Q: What surface does this minibinder cover on its target, a thioredoxin domain-containing protein from Aeropyrum?

Target: METKVPGPGSQHGIYVYNPEDGGWRLHRVDGGALDPKELGDGVVVVYFDNALCPACRLQDRYWLEVVSKYSGDSRVKFVVVLCDWFSQNCSSKAAAESFNHYRIGASPTIAVFAVKNGEVVYKEYLEGVRPSNIIQLYIDRALKAYTS

Starting binder: DEEEEIEYLNEMFRKLGKFLDKEREKFKKENPGKSMEDVLLAFADKTPEQRRELLAKAGLSPEIAELFNEFIEANVEEMARRNGLRGFLRRRRR

Here is the predicted structure of the unmutated complex.
Amino acid sequence: METKVPGPGSQHGIYVYNPEDGGWRLHRVDGGALDPKELGDGVVVVYFDNALCPACRLQDRYWLEVVSKYSGDSRVKFVVVLCDWFSQNCSSKAAAESFNHYRIGASPTIAVFAVKNGEVVYKEYLEGVRPSNIIQLYIDRALKAYTS
Amino acid sequence: DEEEEIEYLNEMFRKLGKFLDKEREKFKKENPGKSMEDVLLAFADKTPEQRRELLAKAGLSPEIAELFNEFIEANVEEMARRNGLRGFLRRRRR
């Protein structure tokens, strides 16, 4: 069914959902912040996940529901950026730089990007725990921006 | 409705997060080089009642205290396994 969201016990880093095997693959640990464009054109949904944040453990459920709903849509890519506690407590340079670059100050935070012709054409942030229907609303808006 | 309940929980989680950040700063002052993980492990070493008392002293509601206790119980075993604290966990499980 749904695979486990990277969290407590997982290596810190940037993970990308692979719909072919239904798992989260460690994309990178080093290097600079996540660039939504590095995953190609489409909608990129980024979950800034703090392992030691109780609210993130609730967010995981809603997150997996959304990932499941869009897993068959190749235009939508799901990313988890995992640290223990923002850049303050993070063993991955890539993940820590991502928290800093996007000025993530709330936990959880989900960022929704649309990338069209190598350019970010849509960007919105959802702070705090968000139910699946709200995350979906923003994904659908990003898809509209992508296909316009 | 569910959305109102989630907004209430978000406020509670925000308060808990601020509390943990303050505890981390205090903990760092007394124990330079320690992280948020160390703070949580120190809380995990306490009983659920001890955690309730500390959170109540900080002005946090009993509901927040129970959410924190649930988080510790659900995640502490994985944290301790990673850090080799198996004996430590046995002492606190009930």

A: It covers a helical patch around the target's Pro54 and loops bearing Pro8, Leu52, Trp85 and Val129. All structures and outcomes here are computed predictions, not measurements. Each mutant is built on and compared with the reference, the best binder so far.

Q: Gly17, in the binder's first helix, grazes target Trp85. Is binding up, down or flat after Gly17Gln?

A: Flat, by prediction, so the starting binder remains the reference. Glutamine rests against Trp85, but the added contact brings no evident benefit.

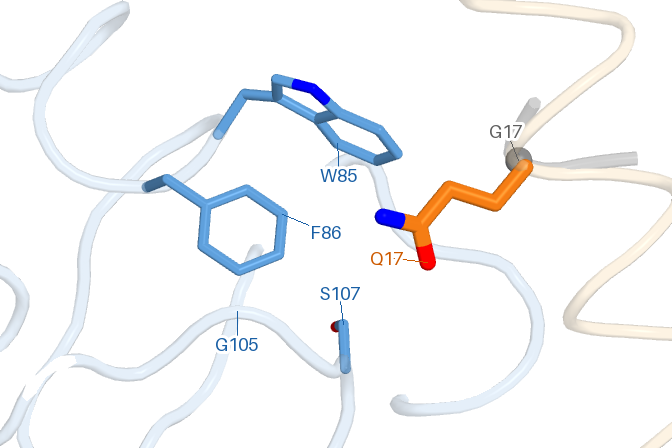
Gly17Gln beside target Trp85 and Ser107, with the old side chain gray, the new one orange and target residues blue. Only one of the repeated predictions is pictured each time, with dashes for its possible hydrogen bonds; the description keeps to bonds found in a majority of the models.

Q: Binder Leu9 brushes target Leu58, and binder Arg24 hydrogen-bonds to target Gln88. Does Leu9Ala+Arg24Lys bind more tightly than the reference?

A: No, less tightly in the model. Lysine keeps the hydrogen bond, while alanine has no lasting contact. Losing leucine's bulk may matter, but either edit could be responsible.

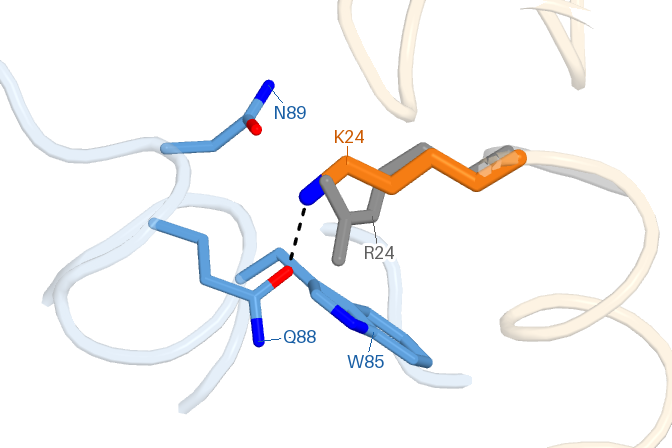
Arg24Lys with target Trp85, Gln88 and Asn89.

Q: Does Arg24Ile, replacing that same partner of target Gln88, make the binder stick better?

A: Yes, predicted binding improves, and this becomes the reference. Isoleucine trades the hydrogen bond for packing against target Trp85. Binder Leu20 now meets target Pro54 and Trp85, and binder Lys28 bonds to Gln88's backbone, though binder Met79 leaves target Leu52. Nonpolar packing around the tryptophan ring probably outweighs the losses.

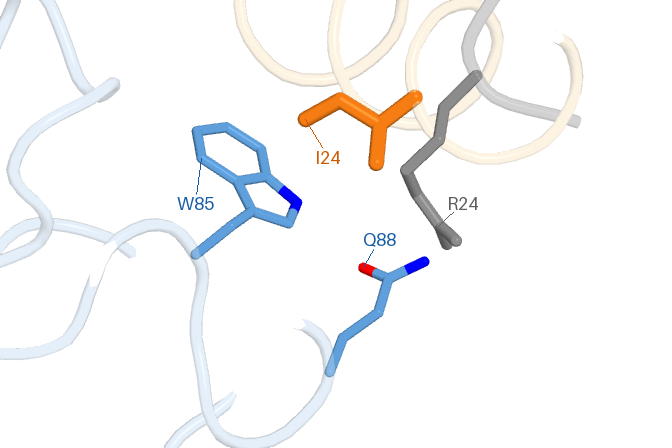
Arg24Ile with target Trp85 and Gln88.

Q: Binder Leu9 skims target Leu58, while Phe71, in the fourth helix, lies against target Leu52, Cys53, Pro54 and Arg57. How does Leu9Gln+Phe71Tyr change affinity?

A: It probably lowers it greatly, and the prediction gives no reliable bound arrangement from which to read contacts. Both edits add polarity to nonpolar positions, which might disturb folding or docking. Neither is kept.

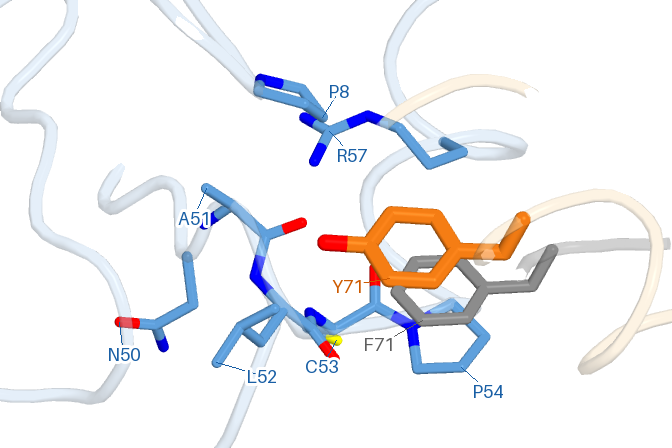
Phe71Tyr, with the mutant laid onto the earlier design's pose, near target Leu52, Cys53, Pro54 and Arg57.

Q: Binder Arg82 forms a salt bridge with target Glu2, hydrogen-bonds to Ser10 and the Val5 backbone, and touches Gly9. Binder Gly17 grazes target Trp85. Would binding suffer with Gly17Ile+Arg82Met?

A: No, it is expected to hold steady, so the reference stays. Isoleucine reaches target Cys53, Trp85 and Ser107, while methionine retains only Gly9. New packing may offset the lost polar bonds.

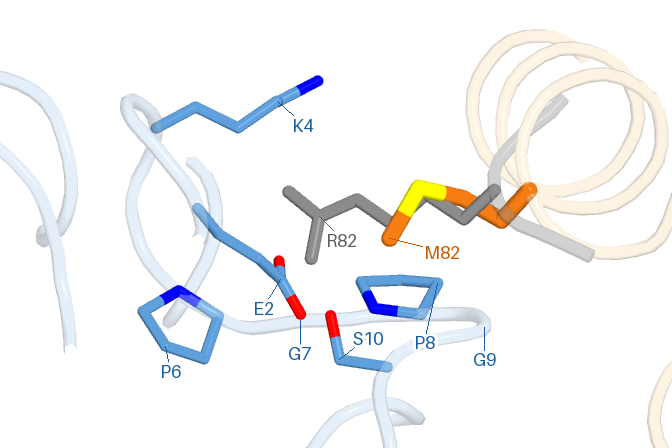
Arg82Met with target Glu2, Gly9 and Ser10.

Q: Met36, in the binder's second helix, contacts target Leu52, Asp84 and Asn89. How does Met36Pro stack up against the reference?

A: Ahead on predicted binding, so it is carried forward. Proline touches only Asn89, but binder Lys28 gains a hydrogen bond to that residue, and binder Glu37 gains one to the target's Gly9 backbone, despite nearing the like-charged Asp84. Proline's rigid ring may position its neighbours better.

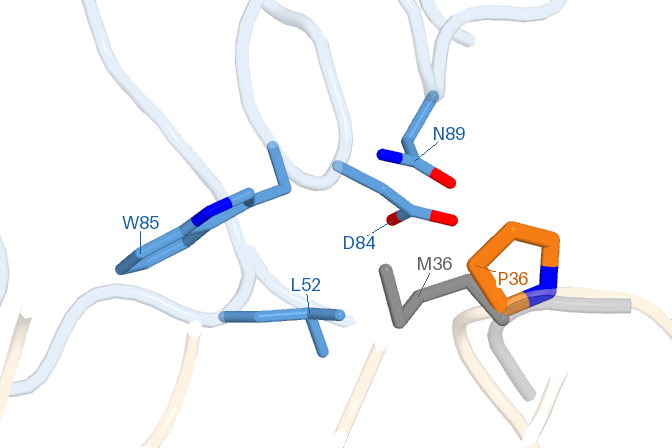
Met36Pro with target Leu52, Asp84 and Asn89.

Q: Binder Glu3 has no stable contact with the target. Up, down or flat after Glu3Phe?

A: Predicted binding is flat, and the edit is dropped. The ring settles against target Pro131 and Ile134, but covering this nonpolar patch apparently adds little.

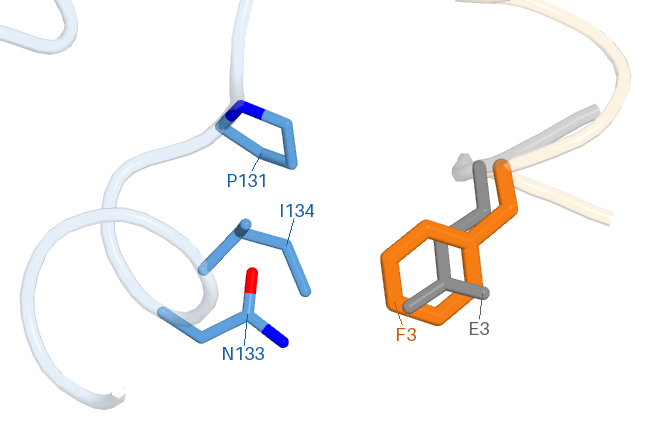
Glu3Phe with target Pro131, Asn133 and Ile134.

Q: Binder Glu3 remains free, while Arg82 now touches target Gly9 and hydrogen-bonds to Ser10 and the Gly7 and Pro8 backbones. Does Glu3Trp+Arg82His bind more tightly?

A: No, the prediction is looser binding. Tryptophan only skims target Pro131 and Ile134, and histidine touches and bonds to Gly9 alone. Binder Phe13 and Leu20 also lose some packing. Histidine's shorter reach could contribute, though methionine was tolerated there alongside another edit, so the cause is unclear.

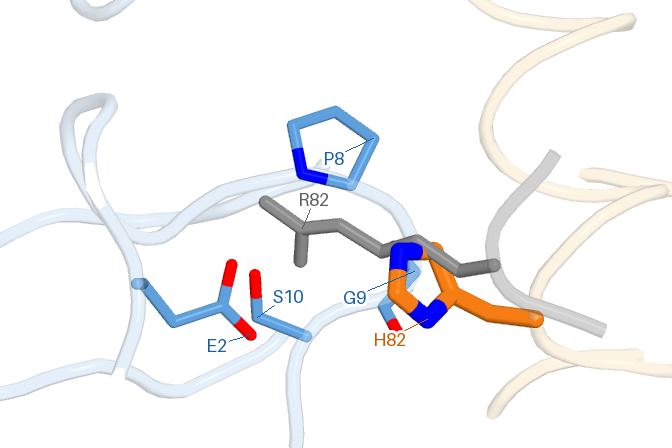
Arg82His, with the old binder laid onto the new pose, near target Pro8, Gly9 and Ser10.

Q: Binder Asn10 sits against target Gly128 and Val129, hydrogen-bonding to the latter's backbone. Does Asn10Gln help the binder stick?

A: No, it makes modelled binding much worse. Glutamine keeps the bond but loses the packing, and binder Phe13 and Leu20 lose target Leu58 and Pro54, respectively. The extra methylene probably spoils the first helix's close fit.

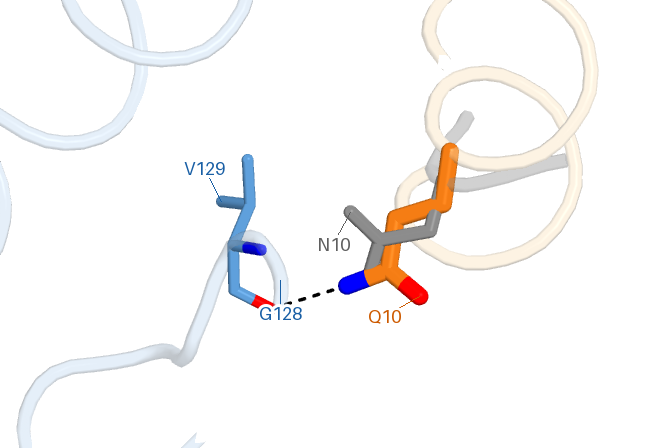
Asn10Gln with target Gly128 and Val129.

Q: Binder Asp21 leans on target Trp85 and hydrogen-bonds to it. What does Asp21Gln do to affinity?

A: It probably leaves it unchanged, according to the model, so aspartate stays. Glutamine preserves both interactions, suggesting that the negative charge is dispensable.

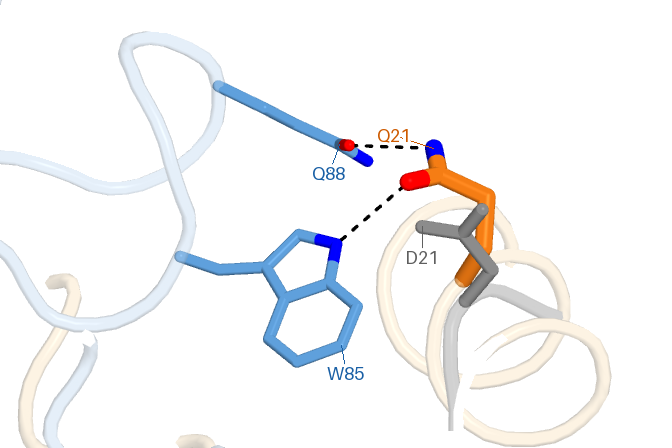
Asp21Gln with target Trp85 and Gln88.

Q: In the binder's fourth helix, Asn75 contacts target Pro8 and Arg57, and Arg81 lies near target Lys4. Would Asn75Ser+Arg81Asn hurt binding?

A: No, predicted binding improves greatly, making this the reference. Serine touches only Pro8, and Asn81 makes no persistent contact. A smaller residue at 75 may fit better, and removing arginine may relieve repulsion from Lys4, but neither edit can be credited alone.

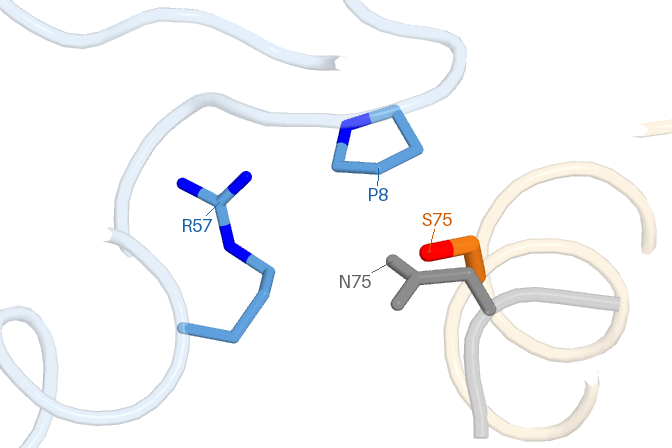
Asn75Ser with target Pro8 and Arg57.

Q: With binder Ser75 resting on target Pro8, how does Ser75Met compare with the reference?

A: Far behind in computed binding. Methionine still meets Pro8, but binder Lys28 loses its hold on target Asn89, and binder Glu37 its bond to target Gly9. The longer side chain may push the partners out of alignment.

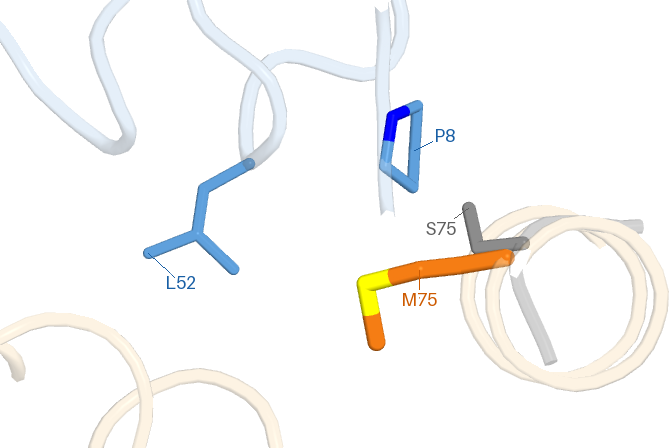
Ser75Met with target Pro8 and Leu52.

Q: Binder Phe13 covers target Pro54, Ala55, Leu58 and Val129, and binder Pro36 touches target Asn89. Is binding up, down or flat with Phe13Val+Pro36Gly?

A: Sharply down, in the prediction. Valine reaches only Ala55, while glycine leaves Asn89 and makes a backbone hydrogen bond to target Asp84. Lost aromatic coverage and a more flexible backbone could each contribute.

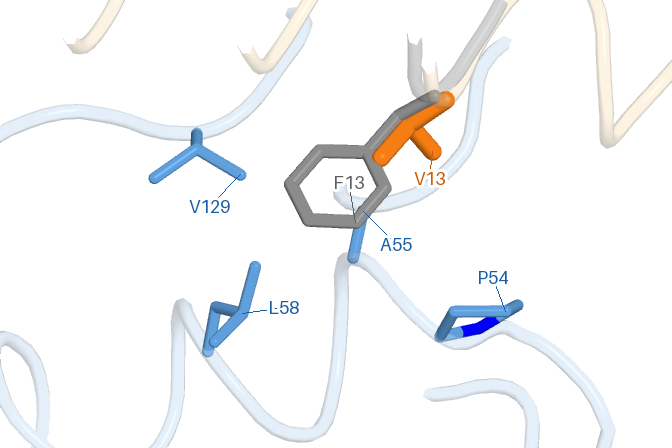
Phe13Val with target Pro54, Ala55, Leu58 and Val129.

Q: Binder Leu20 nestles against target Pro54 and Trp85, and binder Glu25 just reaches target Asn89. Does Leu20Ile+Glu25Asp bind more tightly?

A: No, it is predicted to bind less tightly. Isoleucine keeps both partners, aspartate loses touch, and the hydrogen bonds from binder Lys28 and Glu37 to target Asn89 and Gly9 disappear. Both new residues favor helices less than the old ones, which might unsettle the first helix.

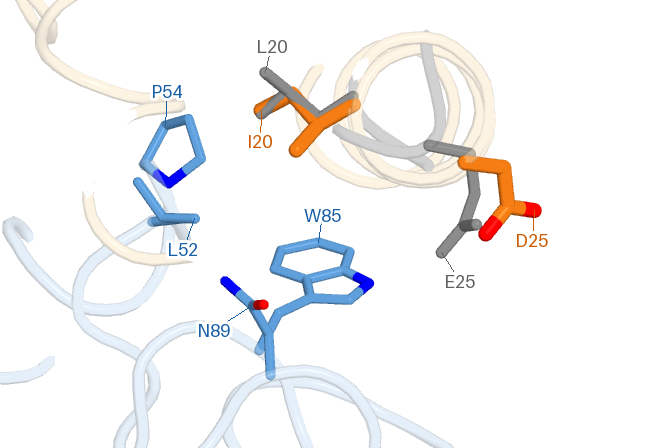
Leu20Ile+Glu25Asp with target Pro54, Trp85 and Asn89.

Q: Binder Leu16 also lies against target Pro54. Does Leu16Asn make the binder stick better?

A: No, modelled binding worsens. Asparagine hardly reaches Pro54, and binder Leu20 loses that contact too. A short polar amide is probably a poor cover for proline's nonpolar ring.

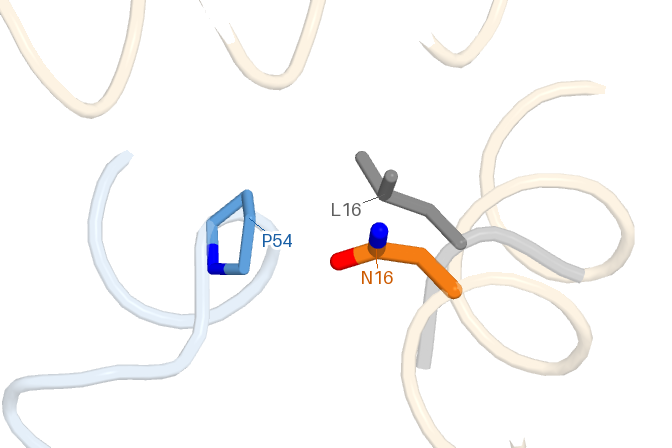
Leu16Asn with target Pro54.

Q: Which design comes out best overall?

A: The one carrying Arg24Ile+Met36Pro+Asn75Ser+Arg81Asn. It has a confidently modelled interface and is predicted to bind far better than the starting binder.

Final binder: DEEEEIEYLNEMFRKLGKFLDKEIEKFKKENPGKSPEDVLLAFADKTPEQRRELLAKAGLSPEIAELFNEFIEASVEEMANRNGLRGFLRRRRR

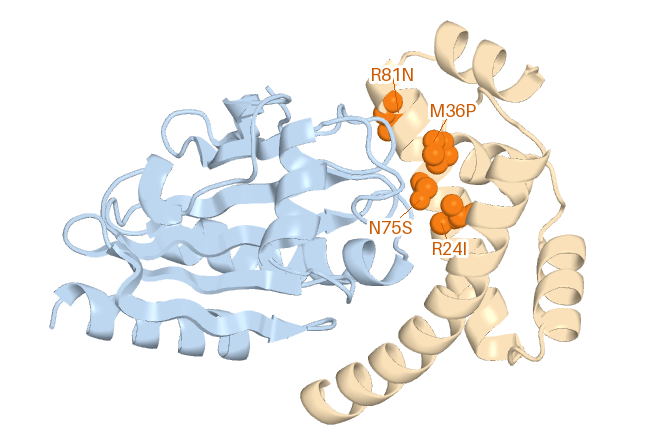
The final complex, with the target pale blue, the binder pale orange and side chains that differ from the start as orange spheres.

Q: What does this target want from a binder?

A: The predictions favor nonpolar cover over the target's Leu52, Pro54 and Trp85, supplied by the binder's aromatic Phe13 and Phe71 and aliphatic Leu16, Leu20 and Ile24. Around that core, they favor the short amide of binder Asn10 against target Val129, proline at binder position 36, and a small residue at 75 facing target Pro8. Position 21 accepts aspartate or glutamine as a hydrogen-bond partner for target Trp85. A neutral residue at 81 may help near target Lys4, although the evidence there, as at 13, 20 and 71, comes from paired edits.

They argue against lengthening the side chain at 10, putting bulk at 75 or making the core polar. Extra contacts from binder positions 3 and 17 bring no evident gain, so touching more of the target is not enough by itself.